Client: How does a binder grip a strip of hydrophobic side chains and exposed backbone when charged residues surround it? That is the problem at this site on a DUF504 domain-containing protein.

The target sequence: MPDRKYIIESRRYIGEDGKTRFDKWVTNAKVVEIKHEEQYLVFFPLEGEYAGKKHYIPFSNIHIVREV

The starting minibinder, 94 residues long: GNKKLSLSELLREFSISWLQLAIRLDEGIPIKDYIKEARETIKKGRELLSFFKSKNYKPKSEEDREAYENREELSKTIQYIINYLEEEIKKAEQ

Structure prediction before any mutation:
Amino acid sequence: MPDRKYIIESRRYIGEDGKTRFDKWVTNAKVVEIKHEEQYLVFFPLEGEYAGKKHYIPFSNIHIVREV
Amino acid sequence: GNKKLSLSELLREFSISWLQLAIRLDEGIPIKDYIKEARETIKKGRELLSFFKSKNYKPKSEEDREAYENREELSKTIQYIINYLEEEIKKAEQ
């Protein structure tokens, strides 16, 4: 079975420029960990400027997780 | 009535439940080993779709309003995930 890619989309926030923004990252099962008790995800984006750098997102900041 | 999750809370729970199932599927674990969880995720997805079809819904938070405004795109995503999970369950029951 080929590795599936997921898109994690964050809640909207107000950037330093006062504009509404959100983040999205592409990841897969090999580089995602669900911390249920601590209520956050740990992941490594596969693409983009920050590819390969460890990221954390609290569940409260997740808007949706979808498949590519 | 009973305590109810907000739209954004339900969306988050659906997303986390889906991600957990997706990881297990990618690891090759047969869906029959977690079929109850798969059905619970489908139920949450259907509840979300019902939320998005409600014309009486008035969001109480910015997060809920954001989800509702995006309901057309979210519904497509949620329906796709439901259909995928239902197909996997159907295969496992053959």

Consultant: The binder lays helix 1 across the target's Phe59, Ile64, Val65 and Tyr6, while helix 3 reaches charged target residues, including Arg4, Arg66 and Glu67. However believable they seem, all structures and binding effects here are computed, not measured.

Client: On helix 1, Ile23 rests against target Ala29 and Ile34. Asp26 touches that alanine too, with a salt bridge to target Arg4 and a hydrogen bond to Tyr6. In which direction do Ile23Glu and Asp26Glu push binding?

Consultant: Steeply downward, the prediction says. No reliable binding arrangement emerges. A charge beside nonpolar side chains may be costly, but the two mutations cannot be separated here.

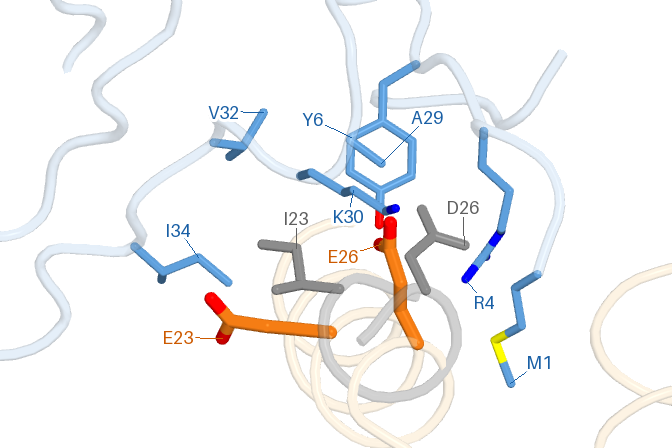
Ile23Glu and Asp26Glu near target Arg4, Tyr6, Ala29 and Ile34, with old side chains gray, new ones orange and target residues blue. Dashes in these pictures mark polar contacts in a single prediction; the text follows the consensus of the predictions, so the two can differ.

Client: Trp18, also on helix 1, contacts target Val65. Is a mutant pairing Trp18Phe with Asp26Glu a stronger binder?

Consultant: No, it is predicted to bind about as well, so the starting design remains the running best. Phe18 meets target Tyr6, Arg66 and Glu67. Glu26 hydrogen-bonds to the backbone of target Arg4, but loses the salt bridge and approaches the like-charged Asp3. Gains and losses may cancel.

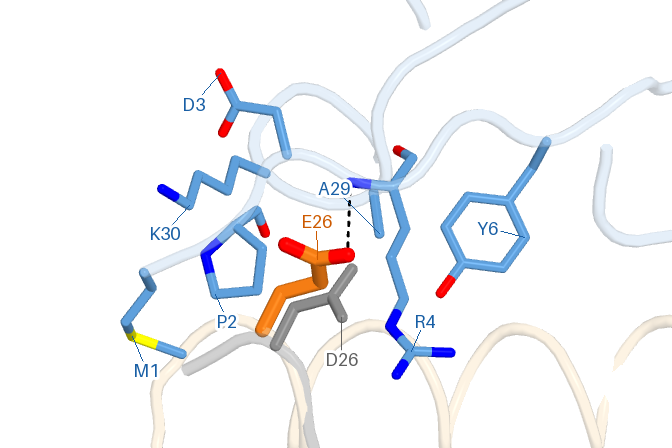
Asp26Glu beside target Asp3, Arg4, Ala29 and Lys30.

Client: What verdict would you give Trp18Phe with Ile23Ser, which replaces the isoleucine lying on target Ala29 and Ile34?

Consultant: Favourable; predicted binding goes up, and both mutations enter the running best. Phe18 sits against target Tyr6 and Val65, while Ser23 hydrogen-bonds to the backbone of target Ala29. A small hydroxyl group plausibly suits that exposed backbone, though neither mutation can take sole credit.

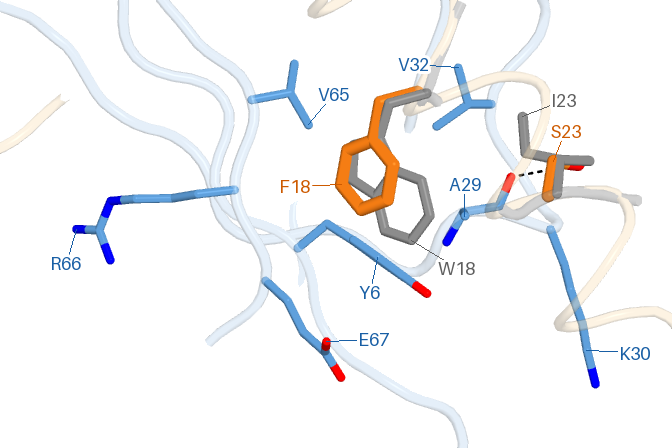
Trp18Phe and Ile23Ser with target Tyr6, Ala29 and Val65.

Client: Asp26 now touches target Arg4, Tyr6 and Lys30, hydrogen-bonding to the tyrosine. Which way does Asp26Glu alone push binding?

Consultant: Downward, in the model. The hydrogen bond survives, but the longer side chain brings its carboxylate near target Asp3, and binder Glu27 loses contact with target Lys30. Repulsion between the acids is a likely cause.

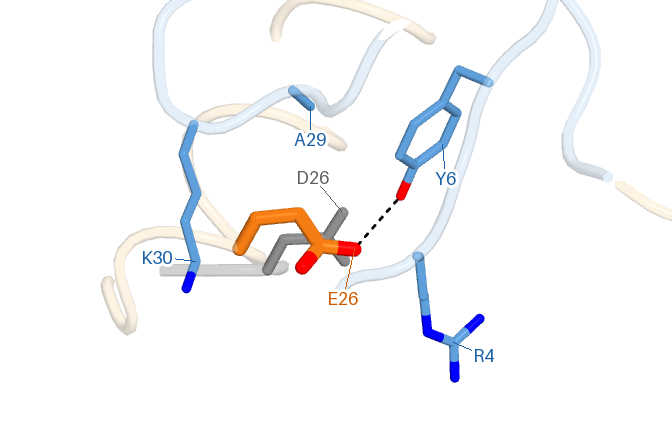
Asp26Glu among target Arg4, Tyr6, Ala29 and Lys30.

Client: Ser15 on helix 1 nestles against target Ile64 and Val65, bonding to the valine's backbone much as Ser23 does at target Ala29. Do Ser15Asn and Ser23Asp make a stronger binder?

Consultant: No, the prediction is a far weaker one, with no trustworthy placement on the target. Larger polar groups may not fit where the serines approach the backbone, but either mutation could be responsible.

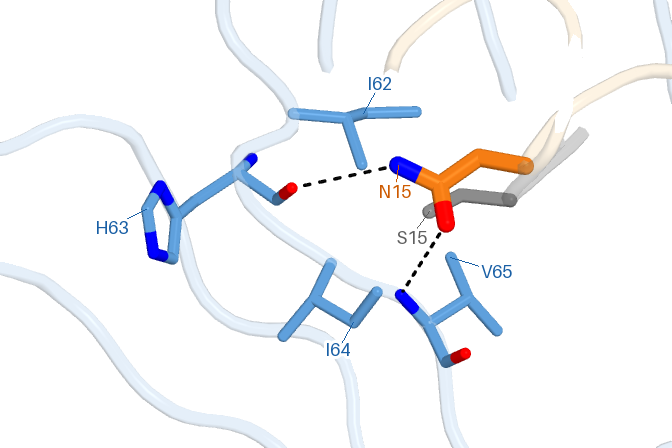
Ser15Asn beside target His63, Ile64 and Val65.

Client: Phe18 lies against target Tyr6 and Val65. What is your verdict on Phe18Met?

Consultant: Very unfavourable; computed binding drops sharply. Methionine reaches the same two residues, but binder Asp26 loses its hydrogen bond to target Tyr6. Perhaps a rigid aromatic ring supports that tyrosine in a way a flexible chain cannot.

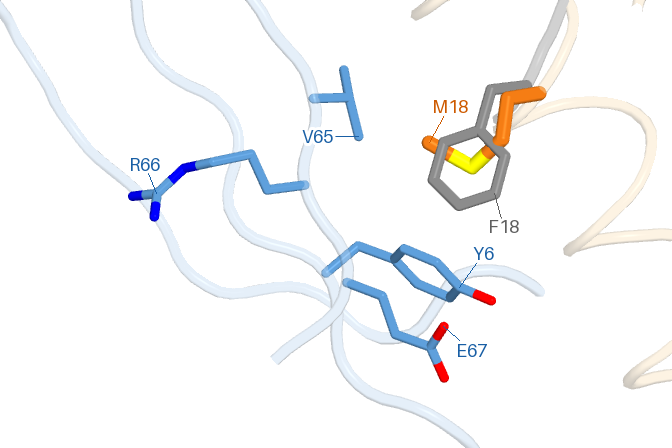
Phe18Met with target Tyr6, Val65, Arg66 and Glu67.

Client: Ser23 bonds to target Ala29, whereas Ile78 on helix 3 has no lasting contact with the target. Where do Ser23Ile and Ile78Val send binding?

Consultant: A long way down, as modelled. Ile23 touches target Ala29, Val32 and Ile34, but its side chain cannot hydrogen-bond, and binder Phe18 comes off target Val65. The added hydrophobic contact seems poor compensation, although Ile78Val might also disturb the binder's own packing.

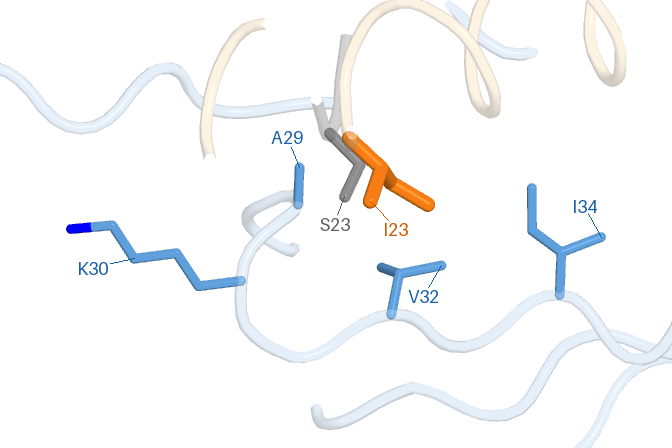
Ser23Ile near target Ala29, Val32 and Ile34.

Client: The binder's Arg12, on helix 1, leans on target Phe59 and Ser60 and hydrogen-bonds to their backbone. Is Arg12Asn with Ser23Ile a stronger binder?

Consultant: No, it is expected to be much weaker, and its position on the target is uncertain. Asparagine probably lacks the reach for arginine's bonds. However, Ser23Ile was also in the previous mutant, so the arginine's share is unknown.

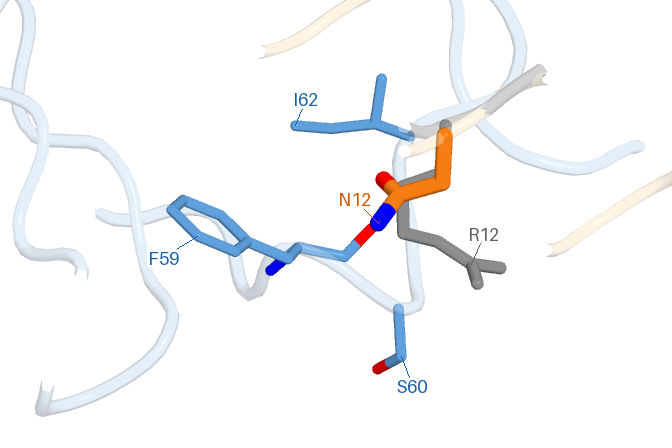
Arg12Asn, overlaid on the earlier design's pose, by target Phe59, Ser60 and Ile62.

Client: How would you judge Ser23Trp alone, replacing the serine bonded to target Ala29?

Consultant: Strongly unfavourable; predicted binding falls a great deal. For all its size, tryptophan contacts only that alanine. The hydrogen bond is gone and binder Phe18 leaves target Val65, suggesting that bulk here unsettles the helix.

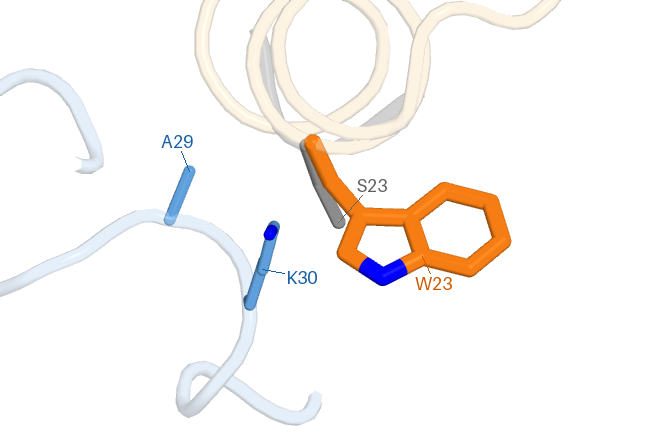
Ser23Trp beside target Ala29 and Lys30.

Client: Tyr84 on helix 3 rests on target Arg4 and hydrogen-bonds to it. In which direction does Tyr84Arg push binding?

Consultant: Sharply upward in the prediction, so Arg84 joins Phe18 and Ser23 in the running best. It forms a salt bridge with target Glu67 and a hydrogen bond to Tyr6, while still touching Arg4. Those new bonds apparently outweigh having two positive charges close together.

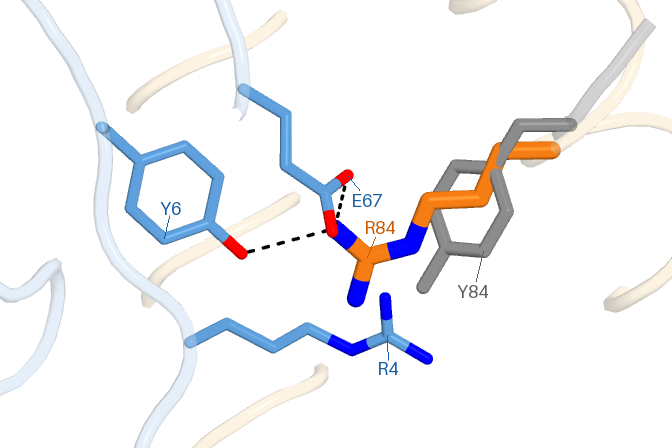
Tyr84Arg among target Arg4, Tyr6 and Glu67.

Client: Gln20 on helix 1 touches target Ile34 and hydrogen-bonds to His36, while Thr77 on helix 3 contacts target Ile64 and Arg66. Do Gln20Glu and Thr77Ile give a stronger binder?

Consultant: No, a far weaker one by prediction. Glu20 keeps glutamine's contacts, but the binder shifts, and both Ile77 and binder Leu74 lose target Ile64. Poorer seating on that strand may explain it, whichever mutation causes the shift.

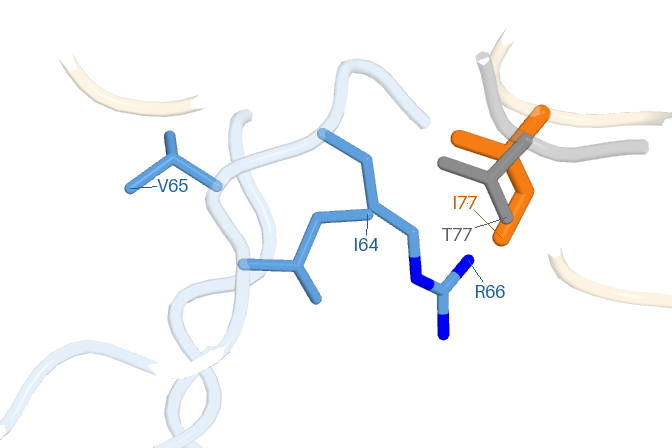
Thr77Ile beside target Ile64, Val65 and Arg66.

Client: Tyr80 on helix 3 lies against target Glu67. What verdict does Tyr80Lys get?

Consultant: Neutral; modelled binding is flat, and the tyrosine stays. Lysine only grazes the glutamate, forming no salt bridge despite the opposite charge. This contact probably contributes little.

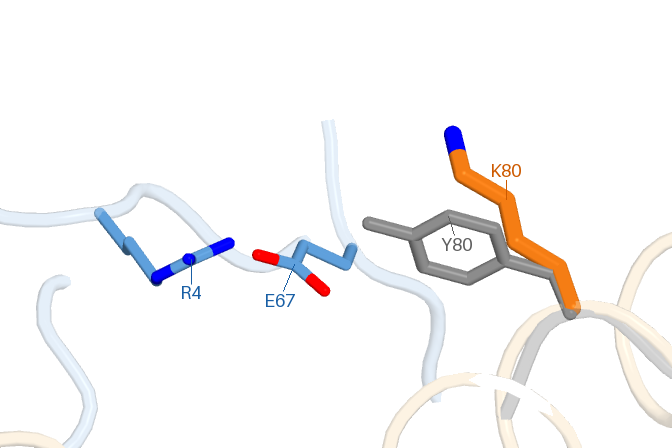
Tyr80Lys near target Arg4 and Glu67.

Client: With Phe18 on target Tyr6 and Val65, and Ser23 bonded to target Ala29, which way do Phe18Val and Ser23Pro move binding?

Consultant: Far downward, according to the model. Val18 scarcely reaches the tyrosine, and Pro23 touches the alanine without a hydrogen bond. Valine is probably too short, and proline tends to distort helices, so both may contribute.

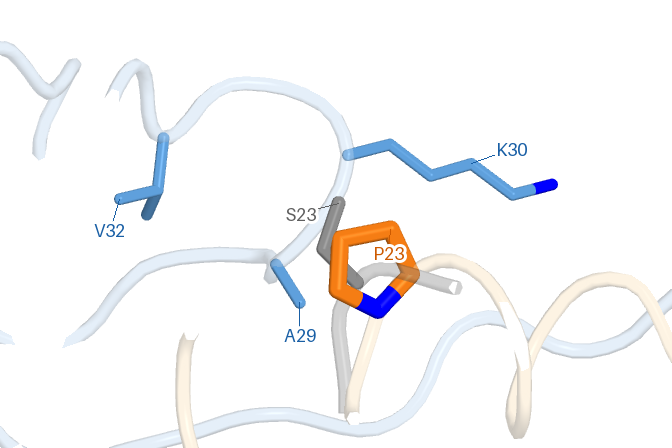
Ser23Pro with target Ala29, Lys30 and Val32.

Client: Arg84 engages target Arg4, Tyr6 and Glu67. Is the Arg84Gln mutant a stronger binder?

Consultant: No, it is predicted to be much weaker. Glutamine, shorter and uncharged, keeps no stable contact with the target. That supports the idea that arginine's reach and charge matter here.

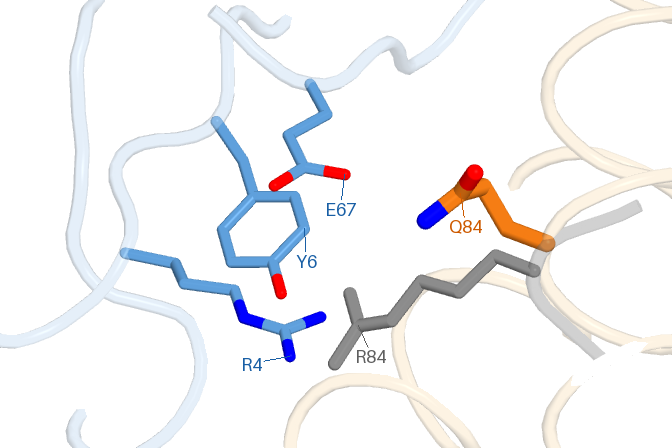
Arg84Gln with target Arg4, Tyr6 and Glu67.

Client: Leu74 on helix 3 meets target Ile64, and Ser23 has its bond to target Ala29. What is the verdict on Ser23Val with Leu74Phe?

Consultant: Unfavourable; computed binding goes down. Val23 touches target Ala29 and Val32, and Phe74 spans target His63 and Ile64. Losing the serine's hydrogen bond may outweigh the added packing, though the phenylalanine's own effect is unresolved.

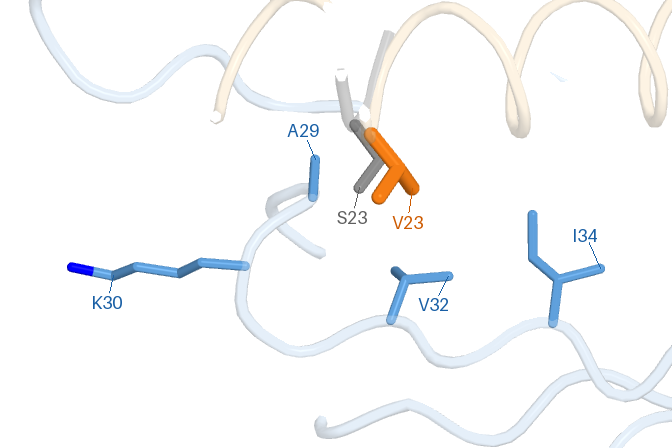
Ser23Val near target Ala29, Val32 and Ile34.

Client: Thr77 sits against target Ile64 and Arg66. In which direction does Thr77His push binding?

Consultant: Nowhere; predicted binding stays about level, and the running best keeps threonine. Histidine retains both contacts and adds a hydrogen bond to the backbone of target Val65. However, binder Leu11 loses target His63 and binder Leu74 loses target Ile64, which may offset the gain.

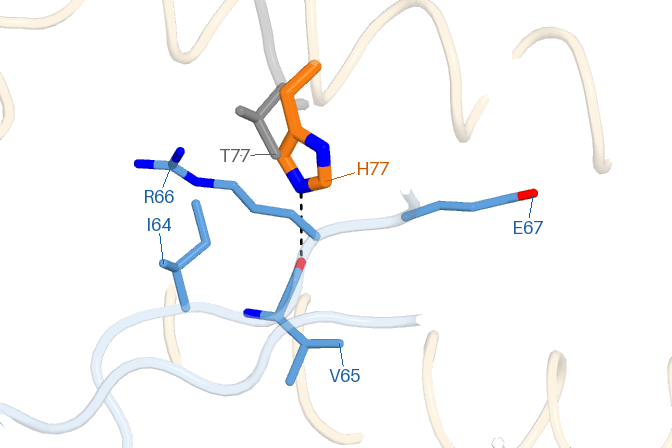
Thr77His alongside target Ile64, Val65 and Arg66.

Client: On helix 1, Leu11 contacts target His63 and Ile64, and Ile16 contacts target Phe59 and Ile62. Do Leu11Trp and Ile16Tyr make a stronger binder?

Consultant: No, the expectation is a far weaker one, and no dependable complex emerges. One or both rings may be too large, but there are no contacts to confirm that.

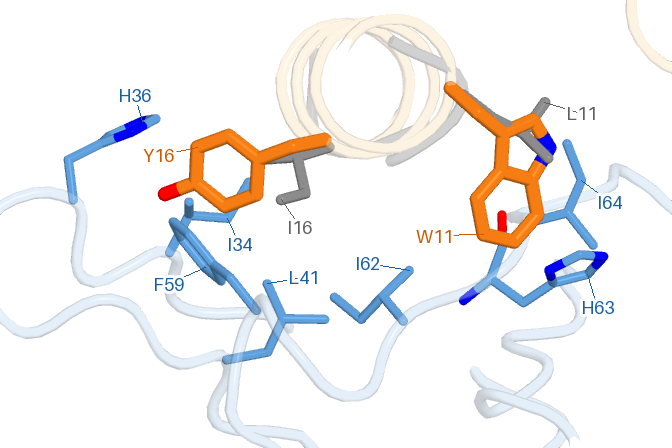
Leu11Trp and Ile16Tyr, overlaid on the earlier design's pose, near target Phe59, Ile62, His63 and Ile64.

Client: Which design comes out best overall?

Consultant: The one carrying Trp18Phe, Ile23Ser and Tyr84Arg. It is predicted to bind far better than the start, and its interface is modelled with confidence.

Its sequence: GNKKLSLSELLREFSISFLQLASRLDEGIPIKDYIKEARETIKKGRELLSFFKSKNYKPKSEEDREAYENREELSKTIQYIINRLEEEIKKAEQ

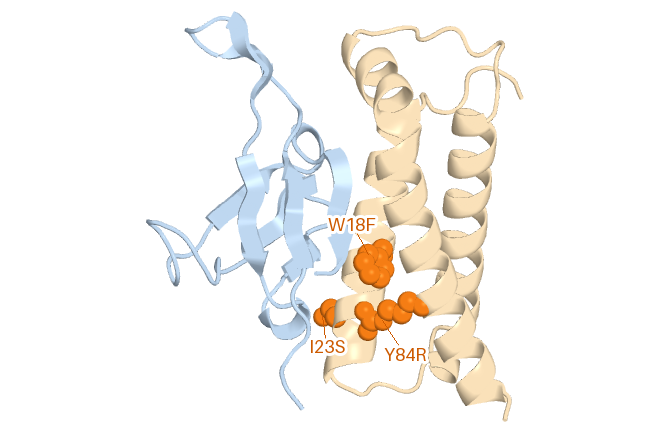
The whole final complex, target pale blue and binder pale orange, with Trp18Phe, Ile23Ser and Tyr84Arg as orange spheres.

Client: So what does this target want from a binder?

Consultant: The clearest predicted preferences surround target Tyr6. They favour phenylalanine at binder position 18, a short acid at 26 that stays clear of target Asp3, and arginine at 84 to reach both the tyrosine and target Glu67. At binder position 23, they favour a small hydrogen-bond donor, serine, against the backbone of target Ala29.

The favoured design also keeps the binder's aliphatic Leu11, Ile16, Leu19 and Leu74 on the hydrophobic strip, its Arg12 and Ser15 bonded to target backbone, and its Gln20 bonded to target His36. That evidence is softer, since none of these is changed alone. Binder positions 77 and 80 tolerate histidine and lysine respectively, without benefit.

The predictions argue against bulky, nonpolar or acidic residues at 23, methionine or valine at 18, a longer acid at 26, and a shorter neutral side chain at 84. They favour side chains just long enough to meet their partners, and give no reward for bulk alone.